Biochemist: The target is 6,7-dimethyl-8-ribityllumazine synthase, a riboflavin biosynthesis enzyme, from the Patescibacteria group.

Its sequence: MQINKKLPKFDARLMKVGLVVARFNSEITEKLLASALRALKEYKVLDKNIAIVSVAGSMELPYALQKMVKIRHFNALIALGCIIRGDTPHFDYVAKTAQEGALRVSLDHDIPIGFGVLTVNTPAQARKRLHVGGEATVAALDLARLKI

The starting minibinder: MEEDKIYKYKAKLIDENGKEYELEIILIVDPSGEAKLYPISQDPKLLTLKFGEEVNVKTLEDVEKLIKESGFKVEKDEDGKLILYPLNKENLE

A model of the two together, with the target as the first chain:
Amino acid sequence: MQINKKLPKFDARLMKVGLVVARFNSEITEKLLASALRALKEYKVLDKNIAIVSVAGSMELPYALQKMVKIRHFNALIALGCIIRGDTPHFDYVAKTAQEGALRVSLDHDIPIGFGVLTVNTPAQARKRLHVGGEATVAALDLARLKI
Amino acid sequence: MEEDKIYKYKAKLIDENGKEYELEIILIVDPSGEAKLYPISQDPKLLTLKFGEEVNVKTLEDVEKLIKESGFKVEKDEDGKLILYPLNKENLE
């Protein structure tokens, strides 16, 4: 794998960022949120420019993302959730809804959305991927630079 | 400290008209010990709430003090839920 160990950080102090976090599996999603917020701080996003909304679960992420876009201006949005496989195909429907819905909002409203939703088979797997919150955030911030 | 510590507090905000907004307040303490409070809301009116920064937040009373210093009157109900009354309208922008 050919990857820089550390990409150059940029200054995002003027960016307004909205985060939508699912309450379901809150032990995990709160840590995803902390990872995302750490990334925002590292890229100098001001606290006054950060808005955080929660929803019941990952299926509710697309609607909330669209609602946030329509209420006020954001340079980027971050969707945070954790979906753990159960005994039925519900897992696949929830994951597909969240991913495709977030993509639709992003393209319909011309706004980067960092997709920090874990889809795993066990809680232990989720706890190993908490950094995804920050990675999704950085990706969204980087995309937002294309419009500045 | 290898990861952030996260503490969560149930709260509601009551505006000048008596309208109630449910929220949670999350305290995040990073590995260096720096602490920040973030509101988490289900209501877009609260999207730009902000709290001050305090590196020595250790108790609920410390959290209450930080919220008060951010321009709110703070009360607790019998279950320990925080009730916030903004002291001016700029806290609801």
């Amino acid at each position: 794998m050919q990857i820089n160990k550390k990409l150059p950080k940029f200054d995002a102090r003027l960016m307004k960022v909205g985060l939508v976090v699912a309450r379901f599996n809150s032990e995990i999603t709160e840590k995803l949120l902390a990872s995302a917020l750490r990334a925002l701080k590292e890229y100098k996003v001001l606290d006054k420019n950060i808005a955080i909304v929660s929803v019941a679960g990952s299926m509710e992420l697309p609607y909330a993302l669209q609602k946030m876009v329509k209420i006020r201006h954001f340079n980027a949005l971050i969707a945070l959730g954790c979906i753990i496989r159960g005994d039925t195909p519900h897992f696949d429907y929830v994951a597909k809804t969240a991913q495709e819905g977030a993509l639709r909002v992003s393209l319909d409203h011309d706004i980067p959305i960092g997709f920090g939703v874990l889809t795993v088979n066990t809680p232990a797997q989720a706890r190993k991927r908490l950094h995804v919150g920050g990675e999704a955030t950085v990706a969204a911030l980087d995309l937002a630079r294309l419009k500045i | 400290m290898e990861e952030d510590k996260i503490y969560k507090y149930k709260a509601k905000l009551i505006d000048e008209n008596g309208k109630e907004y449910e929220l949670e307040i999350i305290l995040i303490v990073d590995p260096s010990g720096e602490a920040k409070l973030y509101p988490i809301s289900q209501d877009p009116k609260l999207l730009t709430l902000k709290f001050g920064e305090e590196v020595n937040v250790k108790t609920l009373e410390d959290v209450e003090k930080l919220i008060k210093e951010s321009g709110f009157k703070v009360e607790k109900d019998e279950d320990g839920k925080l009730i916030l009354y903004p002291l001016n309208k700029e806290n609801l922008e």

Where do they meet?

Structural biologist: The site spans a helical face, including target E30, A34, L37 and R38, and a strand around target I52. Binder S41 pairs with that strand backbone to backbone, while binder Y38 and I40 cover nearby side chains. Every structure and outcome here is a computed prediction, with no binding measured.

Biochemist: What does K8->R + P39->I + I40->R do to the binder?

Structural biologist: The predicted effect is strongly negative. No reliable placement remains. Originally, binder K8 pairs with target E30 and I40 rests on target I52, V53 and S54. Charge on that largely hydrophobic patch may be costly, but no replacement is isolated.

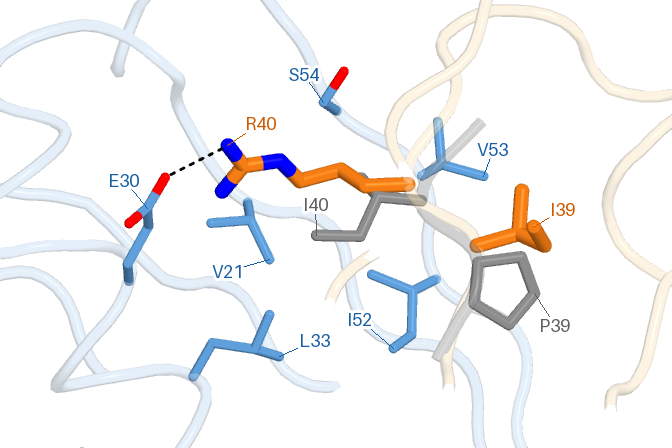
I40->R and P39->I near target V21, E30, L33 and I52 to S54, with old side chains gray, new ones orange and target residues blue. Dashes in these pictures mark polar contacts in a single prediction; the description keeps to bonds found in a majority of the models.

Biochemist: And E3->D?

Structural biologist: The prediction is essentially unchanged. Neither acid at this loop position holds a steady target contact.

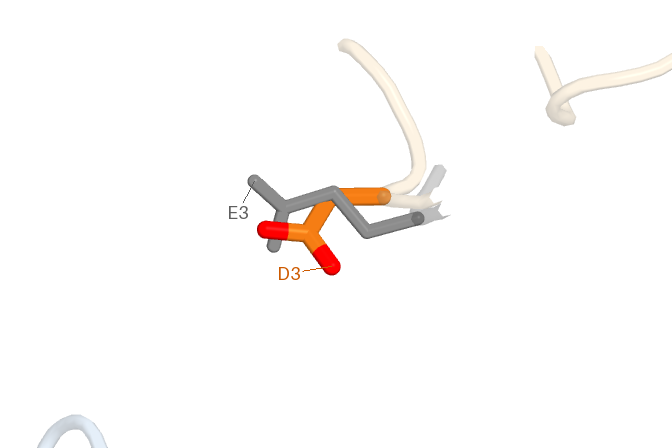
E3->D, with no target residue close enough to show.

Biochemist: What about P31->A?

Structural biologist: The predicted effect is neutral. The loop proline only grazes target R38, so alanine has little contact to lose.

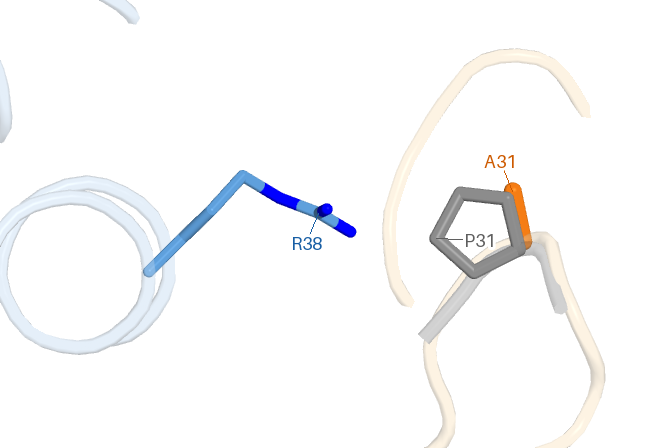
P31->A beside target R38.

Biochemist: How does L47->R fare?

Structural biologist: The modelled interface improves, and this variant becomes the parent sequence, the base for subsequent replacements. The loop leucine lies against target A51 and R72, whereas arginine finds no lasting partner. Binder K45 now meets target I71, so the benefit may be indirect.

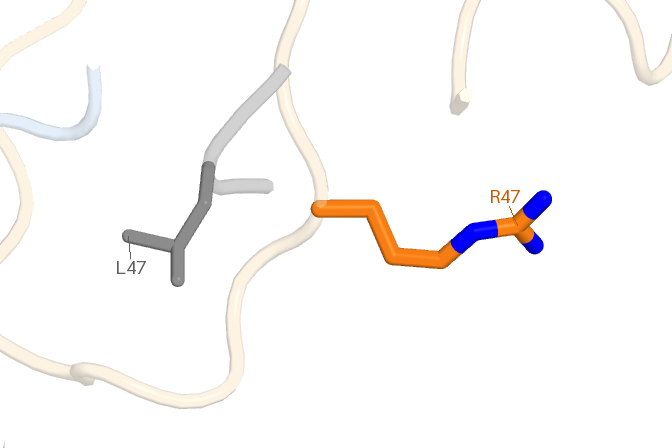
L47->R, with the old binder overlaid on the new pose.

Biochemist: And D4->Q + I26->M + K36->Y?

Structural biologist: It is a comparable predicted binder, so the parent sequence stays. Binder positions 4 and 36 lose salt bridges to target R38 and D47, and binder E34 loses its bridge to target K41. New packing, of methionine on target L33 and tyrosine on target K41, may compensate.

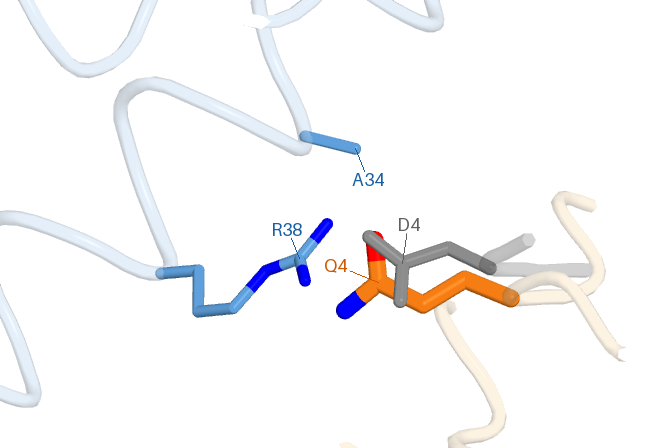
D4->Q beside target A34 and R38.

Biochemist: What does Q42->L do?

Structural biologist: The modelled interface holds level. Either loop residue only brushes target R23 and S54.

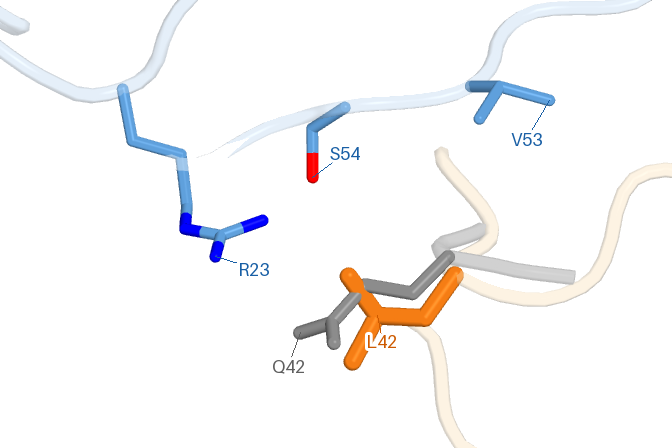
Q42->L near target R23, V53 and S54.

Biochemist: How about I6->M + T48->D + E53->S?

Structural biologist: This variant is expected to be a weaker binder. Methionine keeps target E30 and A34 but loses K31, aspartate trades packing on target K48 for a salt bridge with R72, and serine removes a like charge near target D47. Those charge changes look helpful, but binder I40 and K45 lose contact with target L33 and I71 respectively, which may outweigh them.

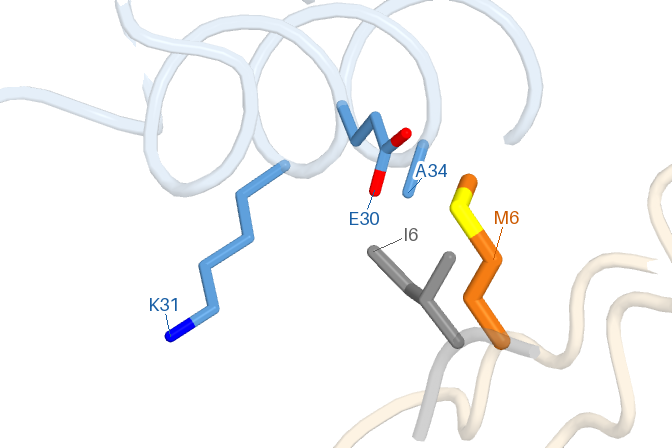
I6->M near target E30, K31 and A34.

Biochemist: And E3->D + L46->M + L60->K?

Structural biologist: It is a better predicted binder and becomes the parent sequence. Binder position 3 loses a salt bridge that it has by now formed with target K31, loop position 46 still skims target R72, and helical position 60 stays off the target. These contacts don't explain the gain.

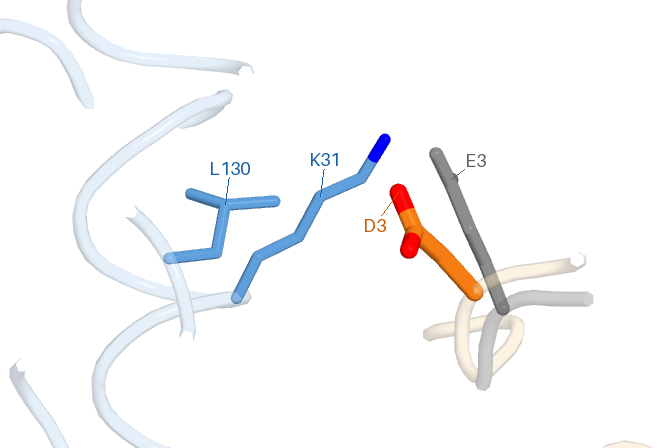
E3->D with target K31 and L130.

Biochemist: What follows from Y38->E + P39->M + I40->S?

Structural biologist: The modelled interface deteriorates sharply, leaving no dependable pose. In the parent sequence, Y38 covers target L37 and I52, and I40 covers target I52 and S54. Smaller polar side chains on this binder strand probably strip away that hydrophobic cover, though losing the proline may also matter.

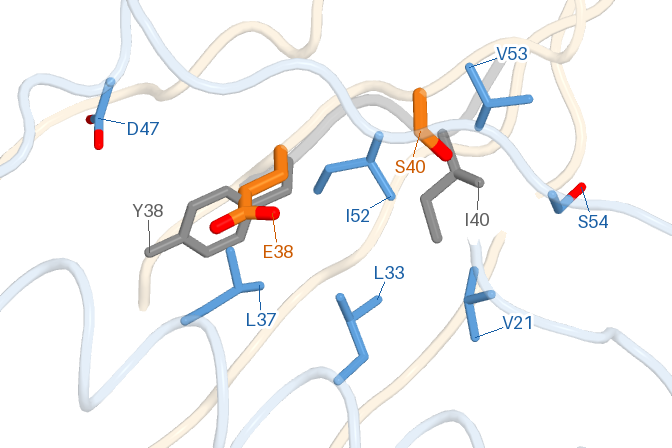
I40->S and Y38->E overlaid on the earlier pose, near target L33, L37, D47, I52 and S54.

Biochemist: And Y38->F alone?

Structural biologist: The predicted effect is negligible. Phenylalanine sits against target L37 and I52 as tyrosine does, suggesting that the hydroxyl is dispensable.

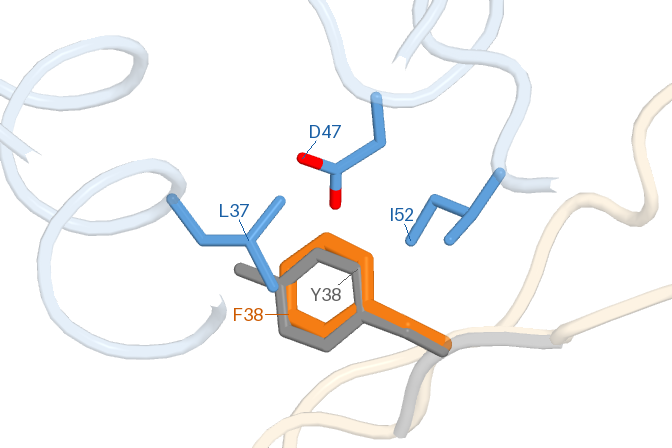
Y38->F beside target L37, D47 and I52.

Biochemist: What about Y21->D + I40->Y + K73->E?

Structural biologist: That is a far poorer predicted binder, and its placement is uncertain. Binder strand positions 21 and 73 have no regular target partners beforehand. Tyrosine may be too bulky for the isoleucine's seat on target I52 and S54, or the other replacements may disturb the binder's fold.

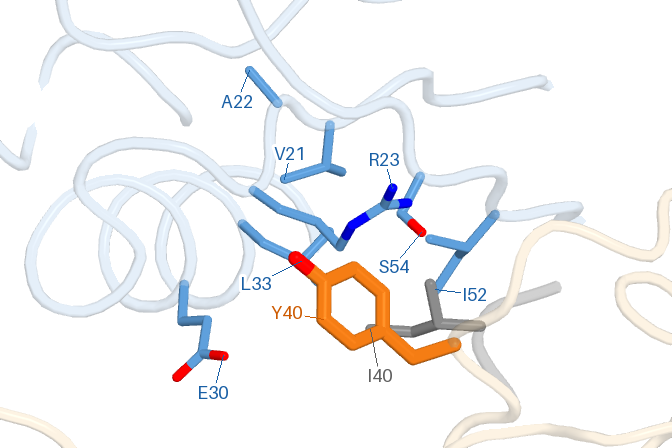
I40->Y among target V21, R23, E30, L33, I52 and S54.

Biochemist: How does I6->M do by itself?

Structural biologist: Predicted binding stays about the same. This strand position keeps target E30 and exchanges target K31 for A34. The earlier setback involving methionine therefore probably depends on the accompanying replacements.

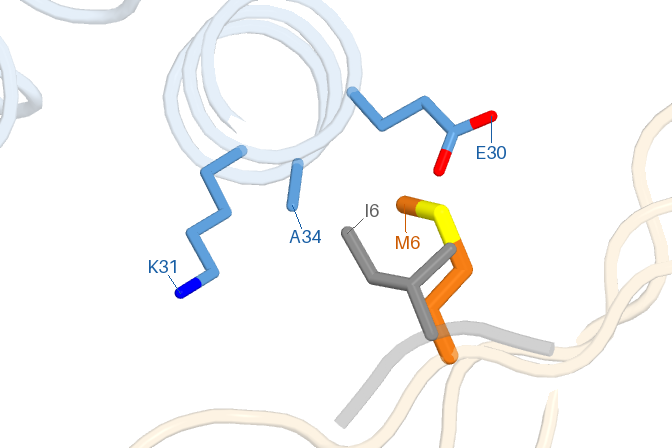
I6->M alongside target E30, K31 and A34.

Biochemist: And Q42->V?

Structural biologist: The predicted effect is negative. Valine lightly touches target R23 and S54, as glutamine does, plus V53, so the contacts offer little explanation. Branching next to the backbone might suit this loop poorly.

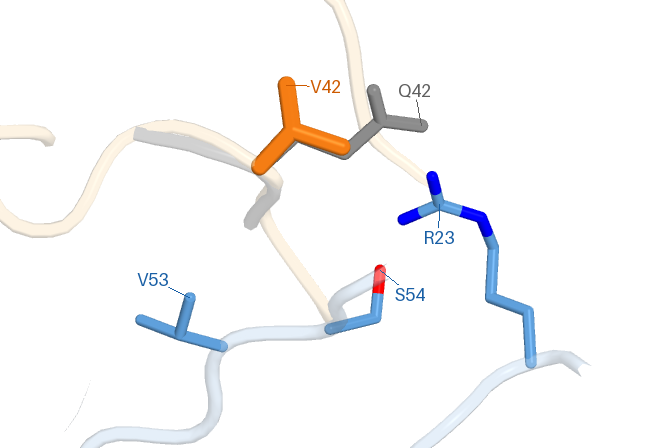
Q42->V near target R23, V53 and S54.

Biochemist: What about Q42->L + V55->S?

Structural biologist: This variant is expected to be a stronger binder, and it becomes the parent sequence. Leucine stays at the fringe of target R23 and S54, and binder loop position 55 has no stable contact either way, leaving the gain unexplained. Leucine alone is neutral in an earlier background, which hints at the serine or the combination.

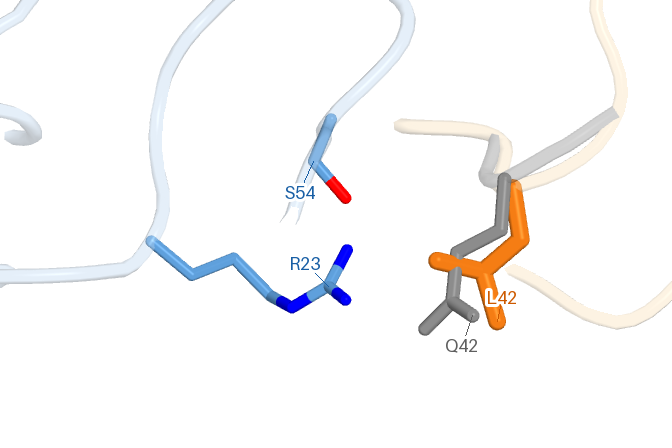
Q42->L beside target R23 and S54.

Biochemist: And M46->K?

Structural biologist: The modelled interface deteriorates. Methionine's glancing contact with target R72 disappears, perhaps because lysine is repelled by the arginine. Binder I40 also loses target L33, and binder T48 loses its hydrogen bond to the target I50 backbone.

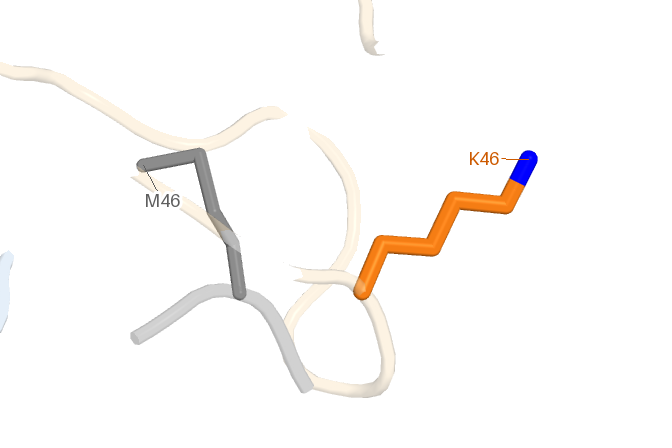
M46->K, with no target residue near enough to draw.

Biochemist: How does D3->E + K8->Q + P44->D turn out?

Structural biologist: It is expected to be a much weaker binder. Position 3 contributes little contact either way, while glutamine reduces the salt bridge with target E30 to a hydrogen bond. Loop position 44 leaves target M68 and I71 for a salt bridge with K67. Losing the proline's nonpolar fit may hurt, even with binder M46 moving onto that patch, but the effects aren't separable.

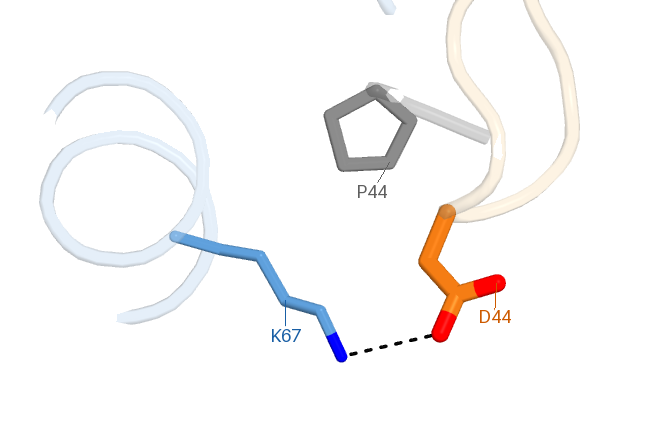
P44->D near target K67, with the old binder overlaid on the new pose.

Biochemist: And I28->H + K36->E + P39->T?

Structural biologist: The predicted effect is large and negative. Histidine still meets target A34, glutamate pairs with target K41 in place of lysine's bridge to D47, and threonine, like proline, only grazes target I52. Greater polarity at these strand positions or a changed strand shape could be responsible.

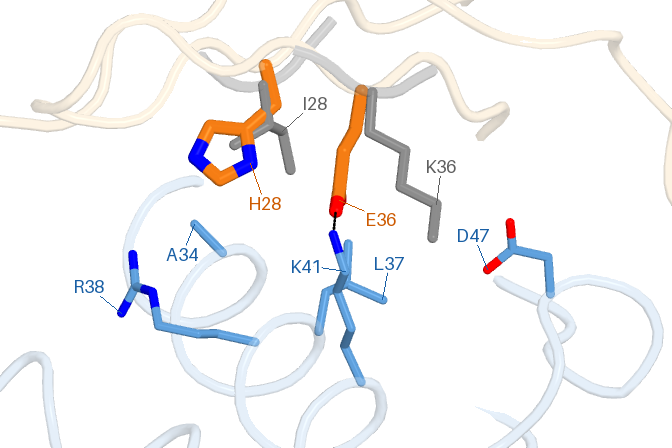
I28->H and K36->E with target A34, L37, R38, K41 and D47.

Biochemist: What does K19->E do?

Structural biologist: The prediction hardly moves. Neither side chain at this strand position engages the target, and the parent sequence stays.

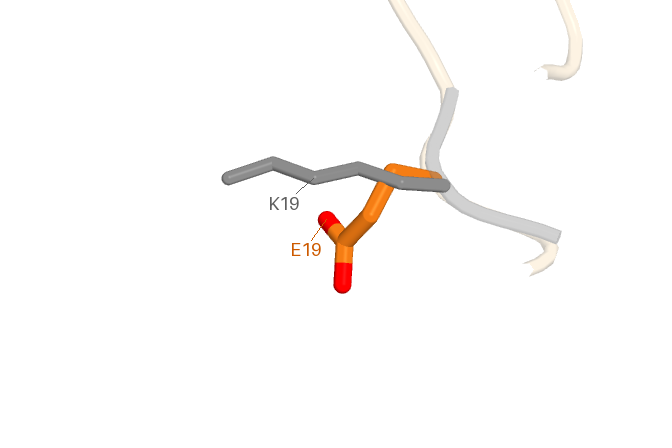
K19->E, with no target residue within drawing range.

Biochemist: Which design is best overall?

Structural biologist: The one carrying E3->D + Q42->L + L46->M + L47->R + V55->S + L60->K. It is a far better predicted binder than the start, with a confidently modelled interface.

Its sequence: MEDDKIYKYKAKLIDENGKEYELEIILIVDPSGEAKLYPISLDPKMRTLKFGEESNVKTKEDVEKLIKESGFKVEKDEDGKLILYPLNKENLE

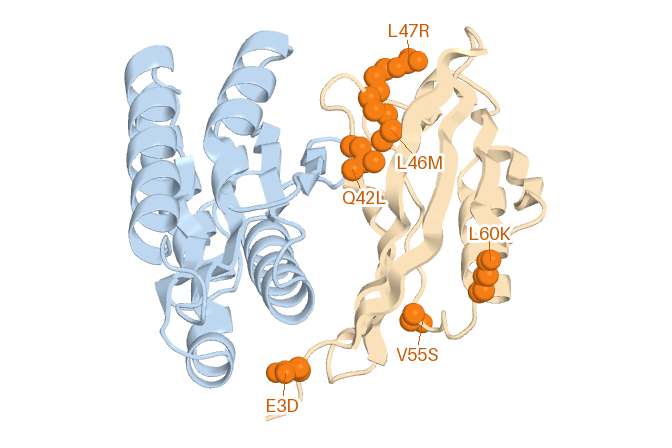
The whole final complex, with the target pale blue, the binder pale orange and side chains differing from the start as orange spheres.

Biochemist: So what does this target want from a binder?

Structural biologist: The predictions favor a strand that pairs through binder S41 with the backbone of target I52 and S54. Beside it, they favor an aromatic ring at binder position 38, over target L37 and I52, and isoleucine at 40, over target L33, I52 and S54. Nonpolar binder residues at 6 and 28 lie along the helical face, and binder P44 covers target M68 and I71. Around these, binder D4, K8, E34 and K36 complement target R38, E30, K41 and D47, although some of those bridges appear replaceable.

The gains come from peripheral replacements that leave this core intact. The predictions disfavor valine at binder position 42 and lysine at 46. They also disfavor variants with charged, small polar or bulky residues at 40, aspartate at 44, or no proline at 39, though that evidence comes only from combined replacements.